Interviewer: A phenylalanine near the tip of the target's chain stands out at this site. The target is a CARD domain-containing protein from Percomorphaceae fish: MFDMKGEGDLKKARSGFVGGISEPVVKSLLDKLLEKKVITDSERESVDTKQNREDKARLVIDTVRKKGEAASSDMIEVLCELDPSLCEHLGLE

The starting binder is a nanobody, numbered sequentially along its chain: EVQLVESGGGLVQTGDSLRLSCAASGSTSIFLQAAWFRQAPGKQRELVARVSLSGNTDYADFAKVRFTISRDTAKQTVYLQMSSLRPEDTAVYYCAVANSRQDYWGQGTQVTVSS

Predicted complex (target, then binder):
């Protein structure tokens, strides 16, 4: 049967996500997460203040993970839509 | 709400081919996994094939040579191409898809293979 994915899976994938995600994909991820109300405008703004791609990636994955299983599952779905190759590499599909 | 509609089943002869289709409607979600299962009378439902969003496939032993799963993400459709059909392939075939949270199942389509 199918395996559900959530916060623990994001935790395992954290370093690979930080190292592998591009800045354009981070931007698209933030847009989608805001649209789905997974993150707030304030949280989006906080990520946008980071100077480099890795710090943006760290903040977004940590912000979403701290919100729990539902938020984490939403992020996984969005990431896999935006970057199927990274999603596969991280074991999130 | 997601609805899955299977089609392409029917009565065929040993050695025939069939293509099953499964159309997903009512969803804006991307499905991370898609699969076909089958259930013959008196038997447990069993995996036939699955395909991930990235294109990785997994087949049951009985299907490895004769069946091909594919998907068209733009049309939100999943296919099962079945070749060299045998009477033992007679079953109800179910389409299933999953996102990160839950799976969805079709109502099934009957495939009957006569001698």
């Amino acid at each position: 049967m199918f395996d559900m994915k959530g916060e623990g899976d994001l935790k395992k994938a954290r370093s690979g996500f930080v190292g592998g995600i591009s800045e354009p994909v981070v931007k698209s991820l933030l847009d989608k997460l805001l649209e789905k109300k997974v993150i707030t405008d304030s949280e989006r703004e906080s990520v946008d203040t980071k100077q480099n791609r890795e710090d943006k990636a760290r903040l977004v994955i940590d912000t979403v993970r701290k919100k729990g299983e539902a938020a984490s599952s939403d992020m996984i779905e969005v990431l896999c839509e935006l970057d199927p190759s990274l999603c596969e590499h991280l074991g999130l599909e | 709400e997601v609805q899955l509609v299977e089609s392409g089943g029917g009565l065929v002869q040993t050695g025939d081919s069939l293509r099953l289709s499964c159309a997903a409607s009512g969803s804006t979600s991307i499905f991370l996994q898609a699969a076909w299962f089958r259930q013959a009378p008196g038997k447990q439902r069993e995996l036939v094939a699955r395909v991930s969003l990235s294109g990785n496939t997994d087949y049951a032993d009985f299907a490895k040579v004769r069946f091909t799963i594919s998907r068209d993400t733009a049309k939100q459709t999943v296919y099962l191409q079945m070749s060299s059909l045998r009477p033992e392939d007679t079953a109800v075939y179910y389409c299933a898809v999953a996102n990160s949270r839950q799976d969805y199942w079709g109502q099934g389509t009957q495939v009957t293979v006569s001698s």

How do they meet?

Designer: Every structure and binding effect here is computed, with nothing measured. The nanobody's Gln33, Ala35, Ala96, Ala98 and Asp103 surround that phenylalanine, Phe2. Its CDR loops also meet an acidic, largely helical stretch running from target Ala70 to Glu93. Each mutant is compared with the parent, the best design so far.

Interviewer: Take the binder swaps Ala35 to Pro, Ser54 to Leu and Arg101 to Gln. Ala35 touches target Phe2, Ser54 hydrogen-bonds to Glu93, and Arg101 forms a salt bridge with Asp74. Good or bad for binding?

Designer: Very bad, by prediction. No reliable complex emerges. Leucine has no hydroxyl, glutamine has no charge, and proline may distort the strand, so any could be responsible.

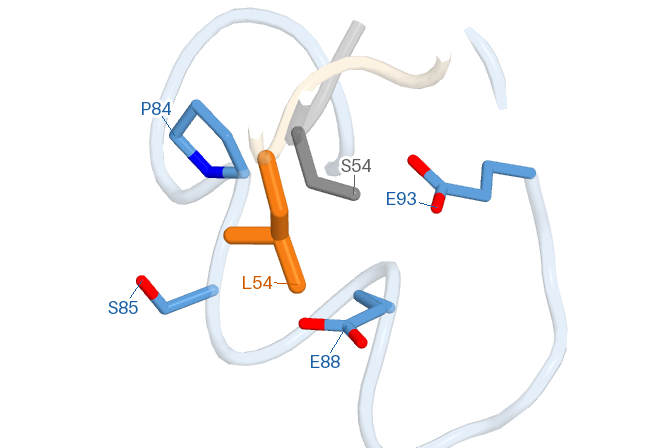
Ser54 to Leu on the parent's pose near target Glu88 and Glu93, with old side chains gray, new ones orange and target residues blue. Here and below, any dashes link polar atoms that lie close in one sampled model; some don't hold up in repeat predictions, and the text doesn't count them.

Interviewer: Ser29 in CDR1 and Asn99 in CDR3 graze target Glu77, while Ser54 in CDR2 meets Glu88 and Glu93. With Ser29 to Gly, Ser54 to Asp and Asn99 to Gly, do we lose affinity?

Designer: Yes, predicted affinity falls sharply, and the binding position becomes uncertain. Aspartate may repel the glutamates, and the glycines may loosen their loops.

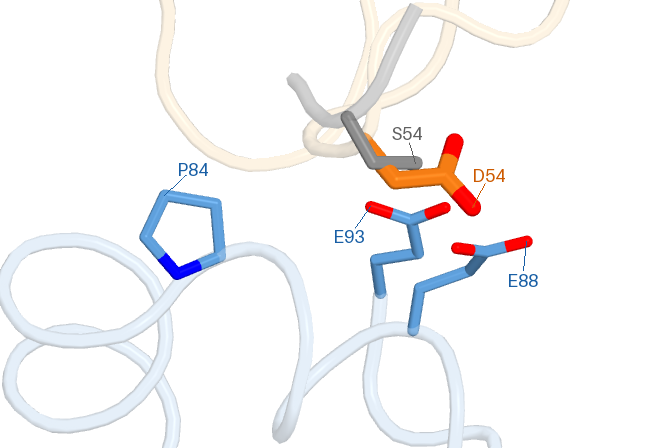
Ser54 to Asp on the parent's pose, near target Glu88 and Glu93.

Interviewer: Leu32 rests on target Cys80, and Ser52 hydrogen-bonds to Glu93. Might a mutant with Leu32 to Gly and Ser52 to Gly be expected to bind more poorly?

Designer: Yes, much more poorly, with no convincing fit. Stripping both side chains probably costs a hydrophobic contact and a polar one.

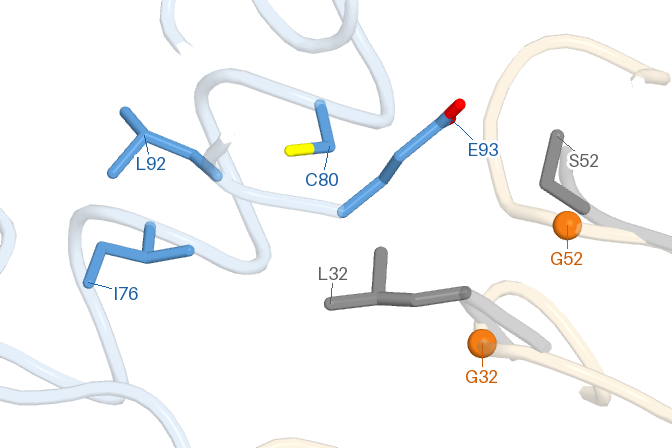
Leu32 to Gly and Ser52 to Gly on the parent's pose, near target Cys80 and Glu93.

Interviewer: Asn99 brushes target Glu77, and Arg101 holds Ala70 and Asp74. Are Asn99 to Asp and Arg101 to Glu good or bad?

Designer: Predicted to be very bad, with no dependable placement. Both add negative charge beside target acids, so repulsion is plausible.

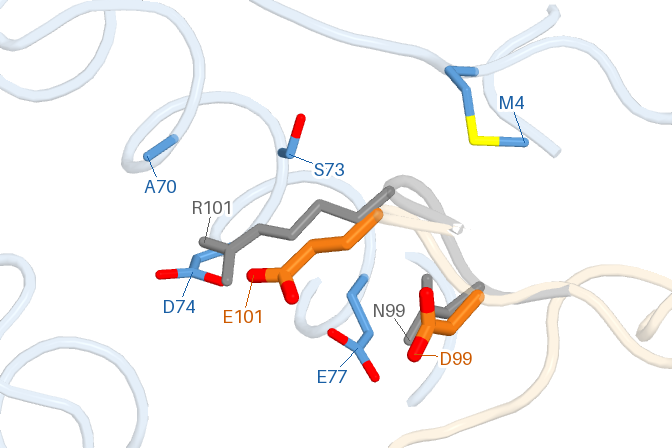
Arg101 to Glu and Asn99 to Asp on the parent's pose, near target Asp74 and Glu77.

Interviewer: Leu53 touches target Cys80, Asn99 skims Glu77, and Ser100 hydrogen-bonds to the backbones of Lys5 and Ser73. Do Leu53 to Val, Asn99 to Thr and Ser100 to Ala cost affinity?

Designer: No, predicted affinity rises greatly, and this becomes the parent. Val53 touches Cys80 and Glu93, while Thr99 still only skims Glu77. Ala100 keeps the Lys5 bond, nestles against Lys5, Ser73 and Glu77, and gains a backbone hydrogen bond to Glu77. Compact side chains may seat the loops better, though the credit can't be divided.

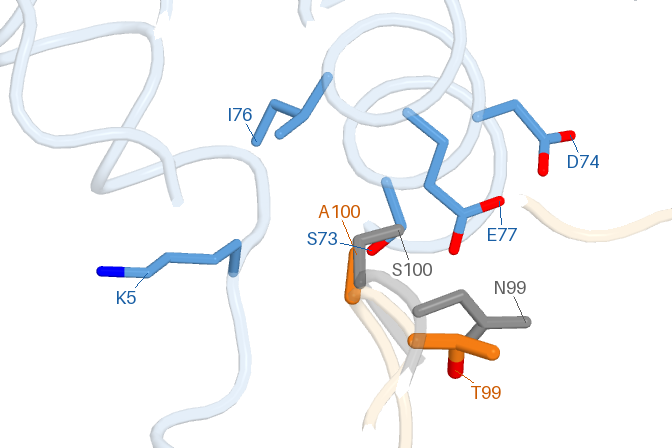
Ser100 to Ala and Asn99 to Thr, near target Lys5, Ser73 and Glu77.

Interviewer: With Thr99 and Ala100 sitting as you describe, might Thr99 to Asp and Ala100 to Leu be expected to weaken binding?

Designer: Yes, severely, and no trustworthy complex forms. Leucine may be too big for the gap between target Lys5 and the helix, and aspartate may repel Glu77.

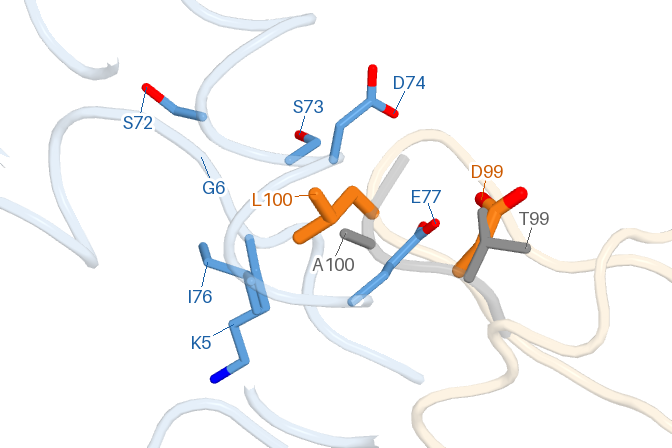
Ala100 to Leu and Thr99 to Asp on the parent's pose, near target Lys5, Ser73 and Glu77.

Interviewer: In CDR3, Gln102 has no lasting contact and Asp103 leans on target Phe2. Good or bad: Gln102 to Arg with Asp103 to Glu?

Designer: Good in the prediction, so both carry forward. Glu103 adds a hydrogen bond to Phe2's backbone, probably through its longer reach. Arg102 grazes Met4, and Arg101 loses its hydrogen bond to Ala70.

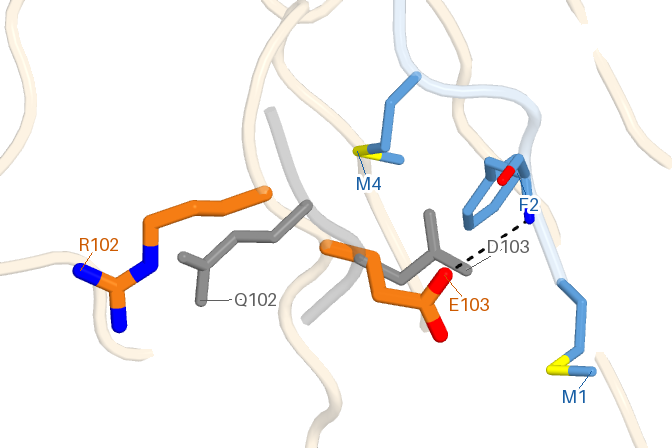
Asp103 to Glu and Gln102 to Arg, near target Met1, Phe2 and Met4.

Interviewer: Ile30 lies against target Glu77 and Glu81, and Ala100 also touches Glu77. If we swap Ile30 to Lys and Ala100 to Arg, do we lose affinity?

Designer: Yes, a large loss is predicted, with no settled binding position. Complementary charge isn't enough here, perhaps because arginine can't fit where alanine sits.

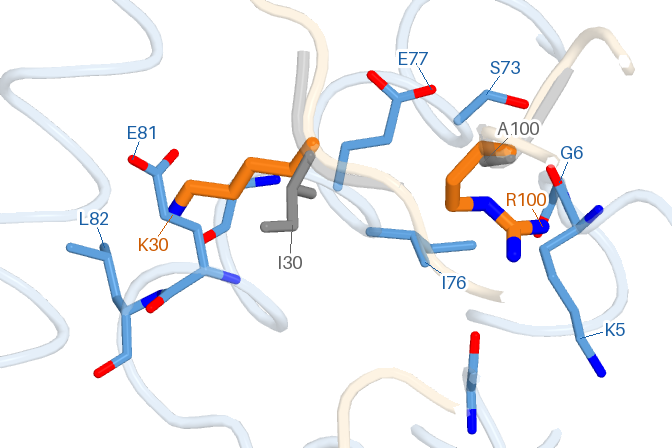
Ala100 to Arg and Ile30 to Lys on the parent's pose, near target Lys5, Glu77 and Glu81.

Interviewer: Ala34 makes no steady contact, and Ser52 hydrogen-bonds to target Glu93. Should we expect poorer binding from Ala34 to Lys and Ser52 to Phe?

Designer: No, it is expected to bind better, and becomes the parent. Phe52 trades the hydrogen bond for packing against Glu93. Val53's backbone now bonds to Glu93, and framework Phe37 reaches Phe2, though Gln33 and Asn56 lose Glu93 contacts. The ring may help reseat CDR2. Lys34 makes no steady contact either, so any contribution is probably indirect.

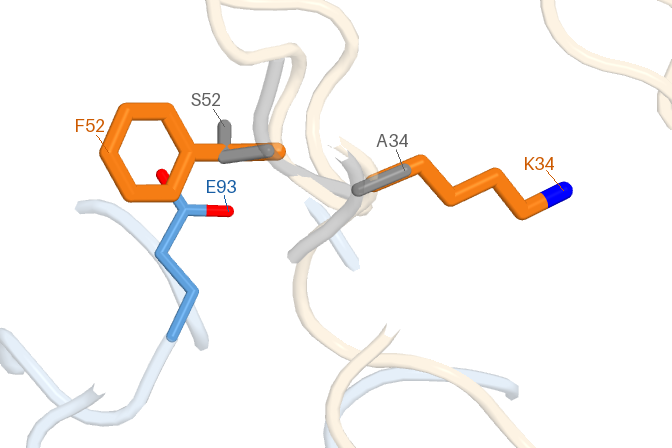
Ser52 to Phe and Ala34 to Lys, with target Glu93.

Interviewer: Phe52 covers target Glu93, Val53 touches Cys80 and Glu93, and Arg101 rests on Ala70 and Ser73. Are Phe52 to Tyr, Val53 to Arg and Arg101 to Tyr good or bad?

Designer: Very bad, as modelled. Tyr52 stays on Glu93, but Arg53 leaves it, touching Cys80 and Glu81, and Tyr101 keeps only Ser73. The backbone bonds from binder positions 53 and 54 to Glu93 disappear, suggesting that arginine displaces the loop.

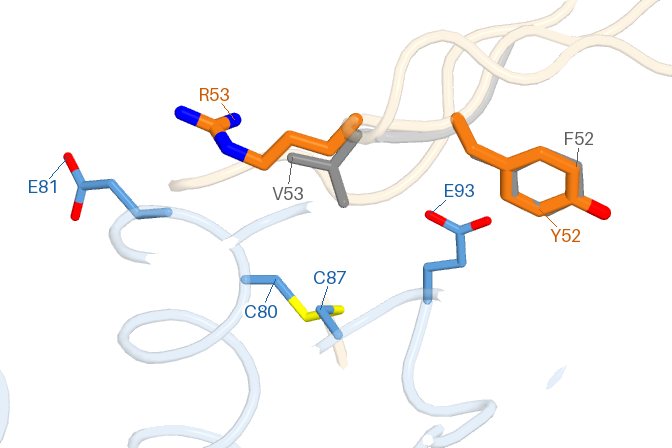
Val53 to Arg and Phe52 to Tyr, near target Cys80, Glu81 and Glu93.

Interviewer: Leu32 now spans target Cys80 and Glu93, while Asn56 barely reaches Glu88 and Glu93. Does affinity drop with Leu32 to Ser and Asn56 to His?

Designer: Yes, steeply in the prediction, leaving no credible fit. Losing leucine's hydrophobic bulk seems the likelier cause, since Asn56 is peripheral.

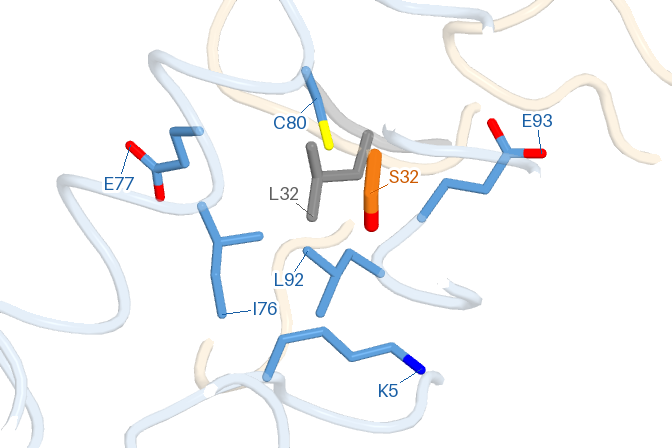
Leu32 to Ser on the parent's pose, near target Ile76, Cys80 and Glu93.

Interviewer: Ile30 and Ala100 both touch target Glu77, and Phe52 lies on Glu93. Might Ile30 to Val, Phe52 to Gly and Ala100 to Leu be expected to bind more poorly?

Designer: Yes, far more poorly, and the complex is unresolved. Glycine removes the ring's packing, and leucine may again crowd position 100.

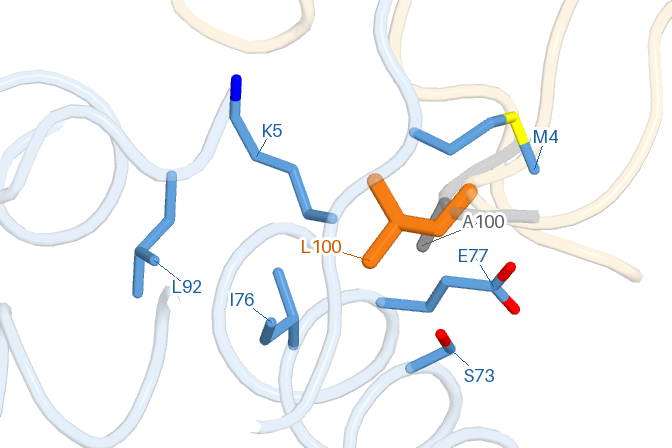
Ala100 to Leu, near target Lys5, Ser73 and Glu77.

Interviewer: Leu32 touches target Cys80 and Glu93, while Gln33 and Ala96 flank Phe2. Good or bad: Leu32 to Phe, Gln33 to Leu and Ala96 to Val?

Designer: Predicted to be very bad. Phe32 reaches Lys5, Ile76, Glu77 and Cys80, and Leu33 and Val96 still touch Phe2. But Ala35 loses Phe2, and positions 32 and 53 lose Glu93. The added bulk may prop the surfaces apart.

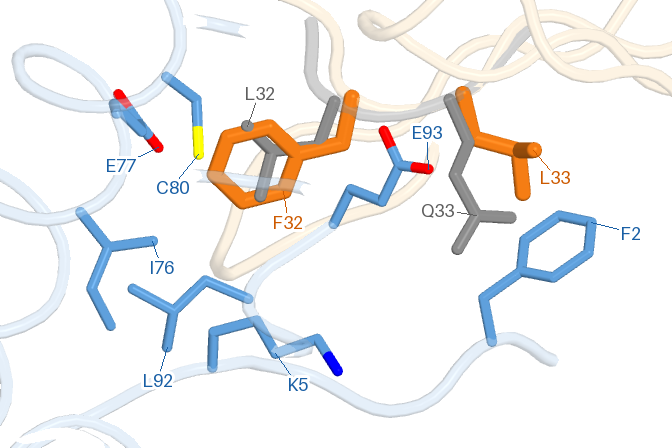
Leu32 to Phe and Gln33 to Leu, near target Phe2, Ile76 and Cys80.

Interviewer: Ile30 meets target Glu77 and Glu81, Val53 holds Cys80 and Glu93, and Thr99 grazes Met4 and Glu77. Do we lose affinity with Ile30 to Tyr, Val53 to Thr and Thr99 to Phe?

Designer: Yes, computed affinity falls a long way. Tyr30 gains a hydrogen bond to target Lys32 and Phe99 presses on Glu77, but Thr53 shifts to Pro84. Backbone bonds from positions 53 and 54 to Glu93, and from Ala100 to Lys5, vanish. The rings may push the binder out of register.

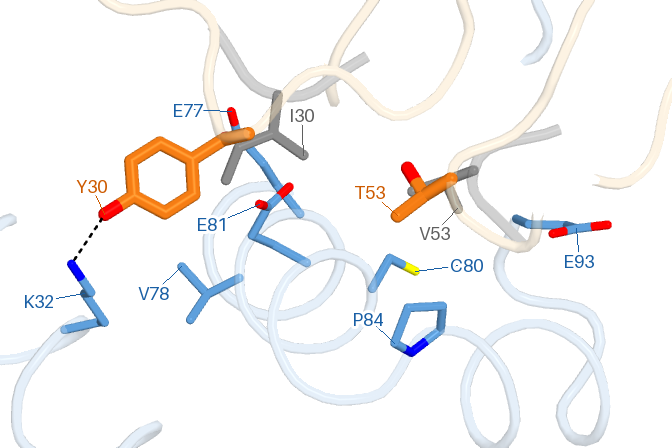
Ile30 to Tyr and Val53 to Thr, near target Lys32, Glu81 and Pro84.

Interviewer: Gln33 touches target Phe2, and Phe52 and Val53 share Glu93. Would you expect weaker binding from Gln33 to Leu, Phe52 to Ser and Val53 to Leu?

Designer: Yes, weaker binding is expected. Leu33 keeps Phe2 and Ser52 regains its hydrogen bond, but Leu53 touches only Cys80, and Leu32 loses Glu93. That suggests the Phe52 and Val53 pairing suits Glu93 better, though Leu33 may share the blame.

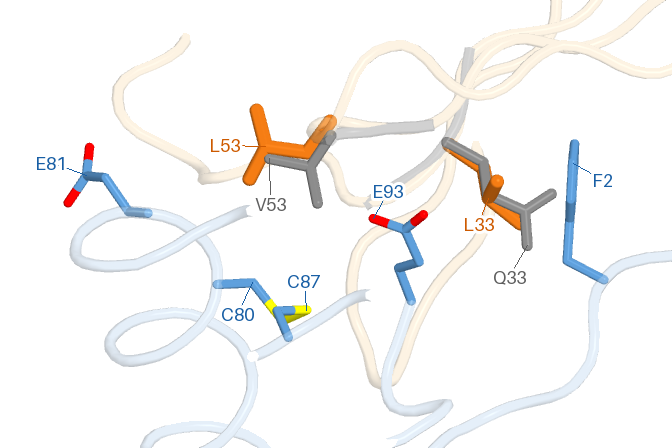
Val53 to Leu and Gln33 to Leu, near target Phe2, Cys80 and Glu93.

Interviewer: Phe52 and Ser54 engage target Glu93, and Glu103 bonds to Phe2's backbone. Are Phe52 to Asn, Ser54 to Pro and Glu103 to Asp good or bad?

Designer: Very bad by prediction, with no reliable arrangement. Proline lacks serine's hydroxyl and backbone NH, and the other swaps give up the ring and glutamate's reach.

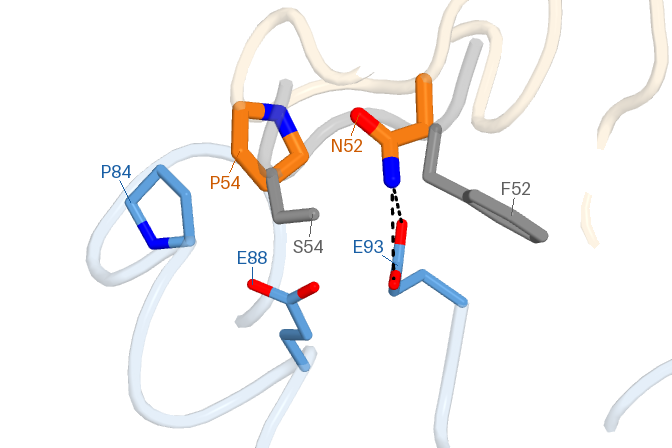
Ser54 to Pro and Phe52 to Asn on the parent's pose, near target Glu88 and Glu93.

Interviewer: Which design comes out best?

Designer: The one carrying Lys34, Phe52, Val53, Thr99, Ala100, Arg102 and Glu103. It has a confidently modelled interface and is predicted to bind far better than the start: EVQLVESGGGLVQTGDSLRLSCAASGSTSIFLQKAWFRQAPGKQRELVARVFVSGNTDYADFAKVRFTISRDTAKQTVYLQMSSLRPEDTAVYYCAVATARREYWGQGTQVTVSS

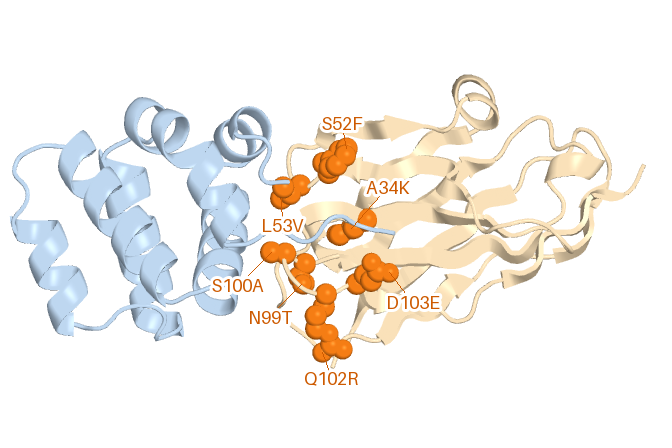
The final complex, with the target pale blue, the binder pale orange and changed side chains as orange spheres.

Interviewer: What does this target want from a binder?

Designer: Swaps come in groups, so individual preferences are inferences. Around target Met1 and Phe2, the predictions favor small alanines at binder positions 35, 96 and 98, framework aromatics Phe37 and Trp105, and Glu103 reaching the backbone.

Along the helix they favor aliphatic Ile30 and Leu32, Arg101 on Ala70 and Ser73, and a tiny Ala100 whose backbone bonds to Lys5. At target Glu93, they favor Phe52 and Val53 for packing, with Ser54 supplying hydrogen bonds.

They argue against bulk at binder position 100, acids at 54, 99 or 101, glycine at 32 or 52, and larger side chains that gain contacts at the expense of the backbone hydrogen bonds.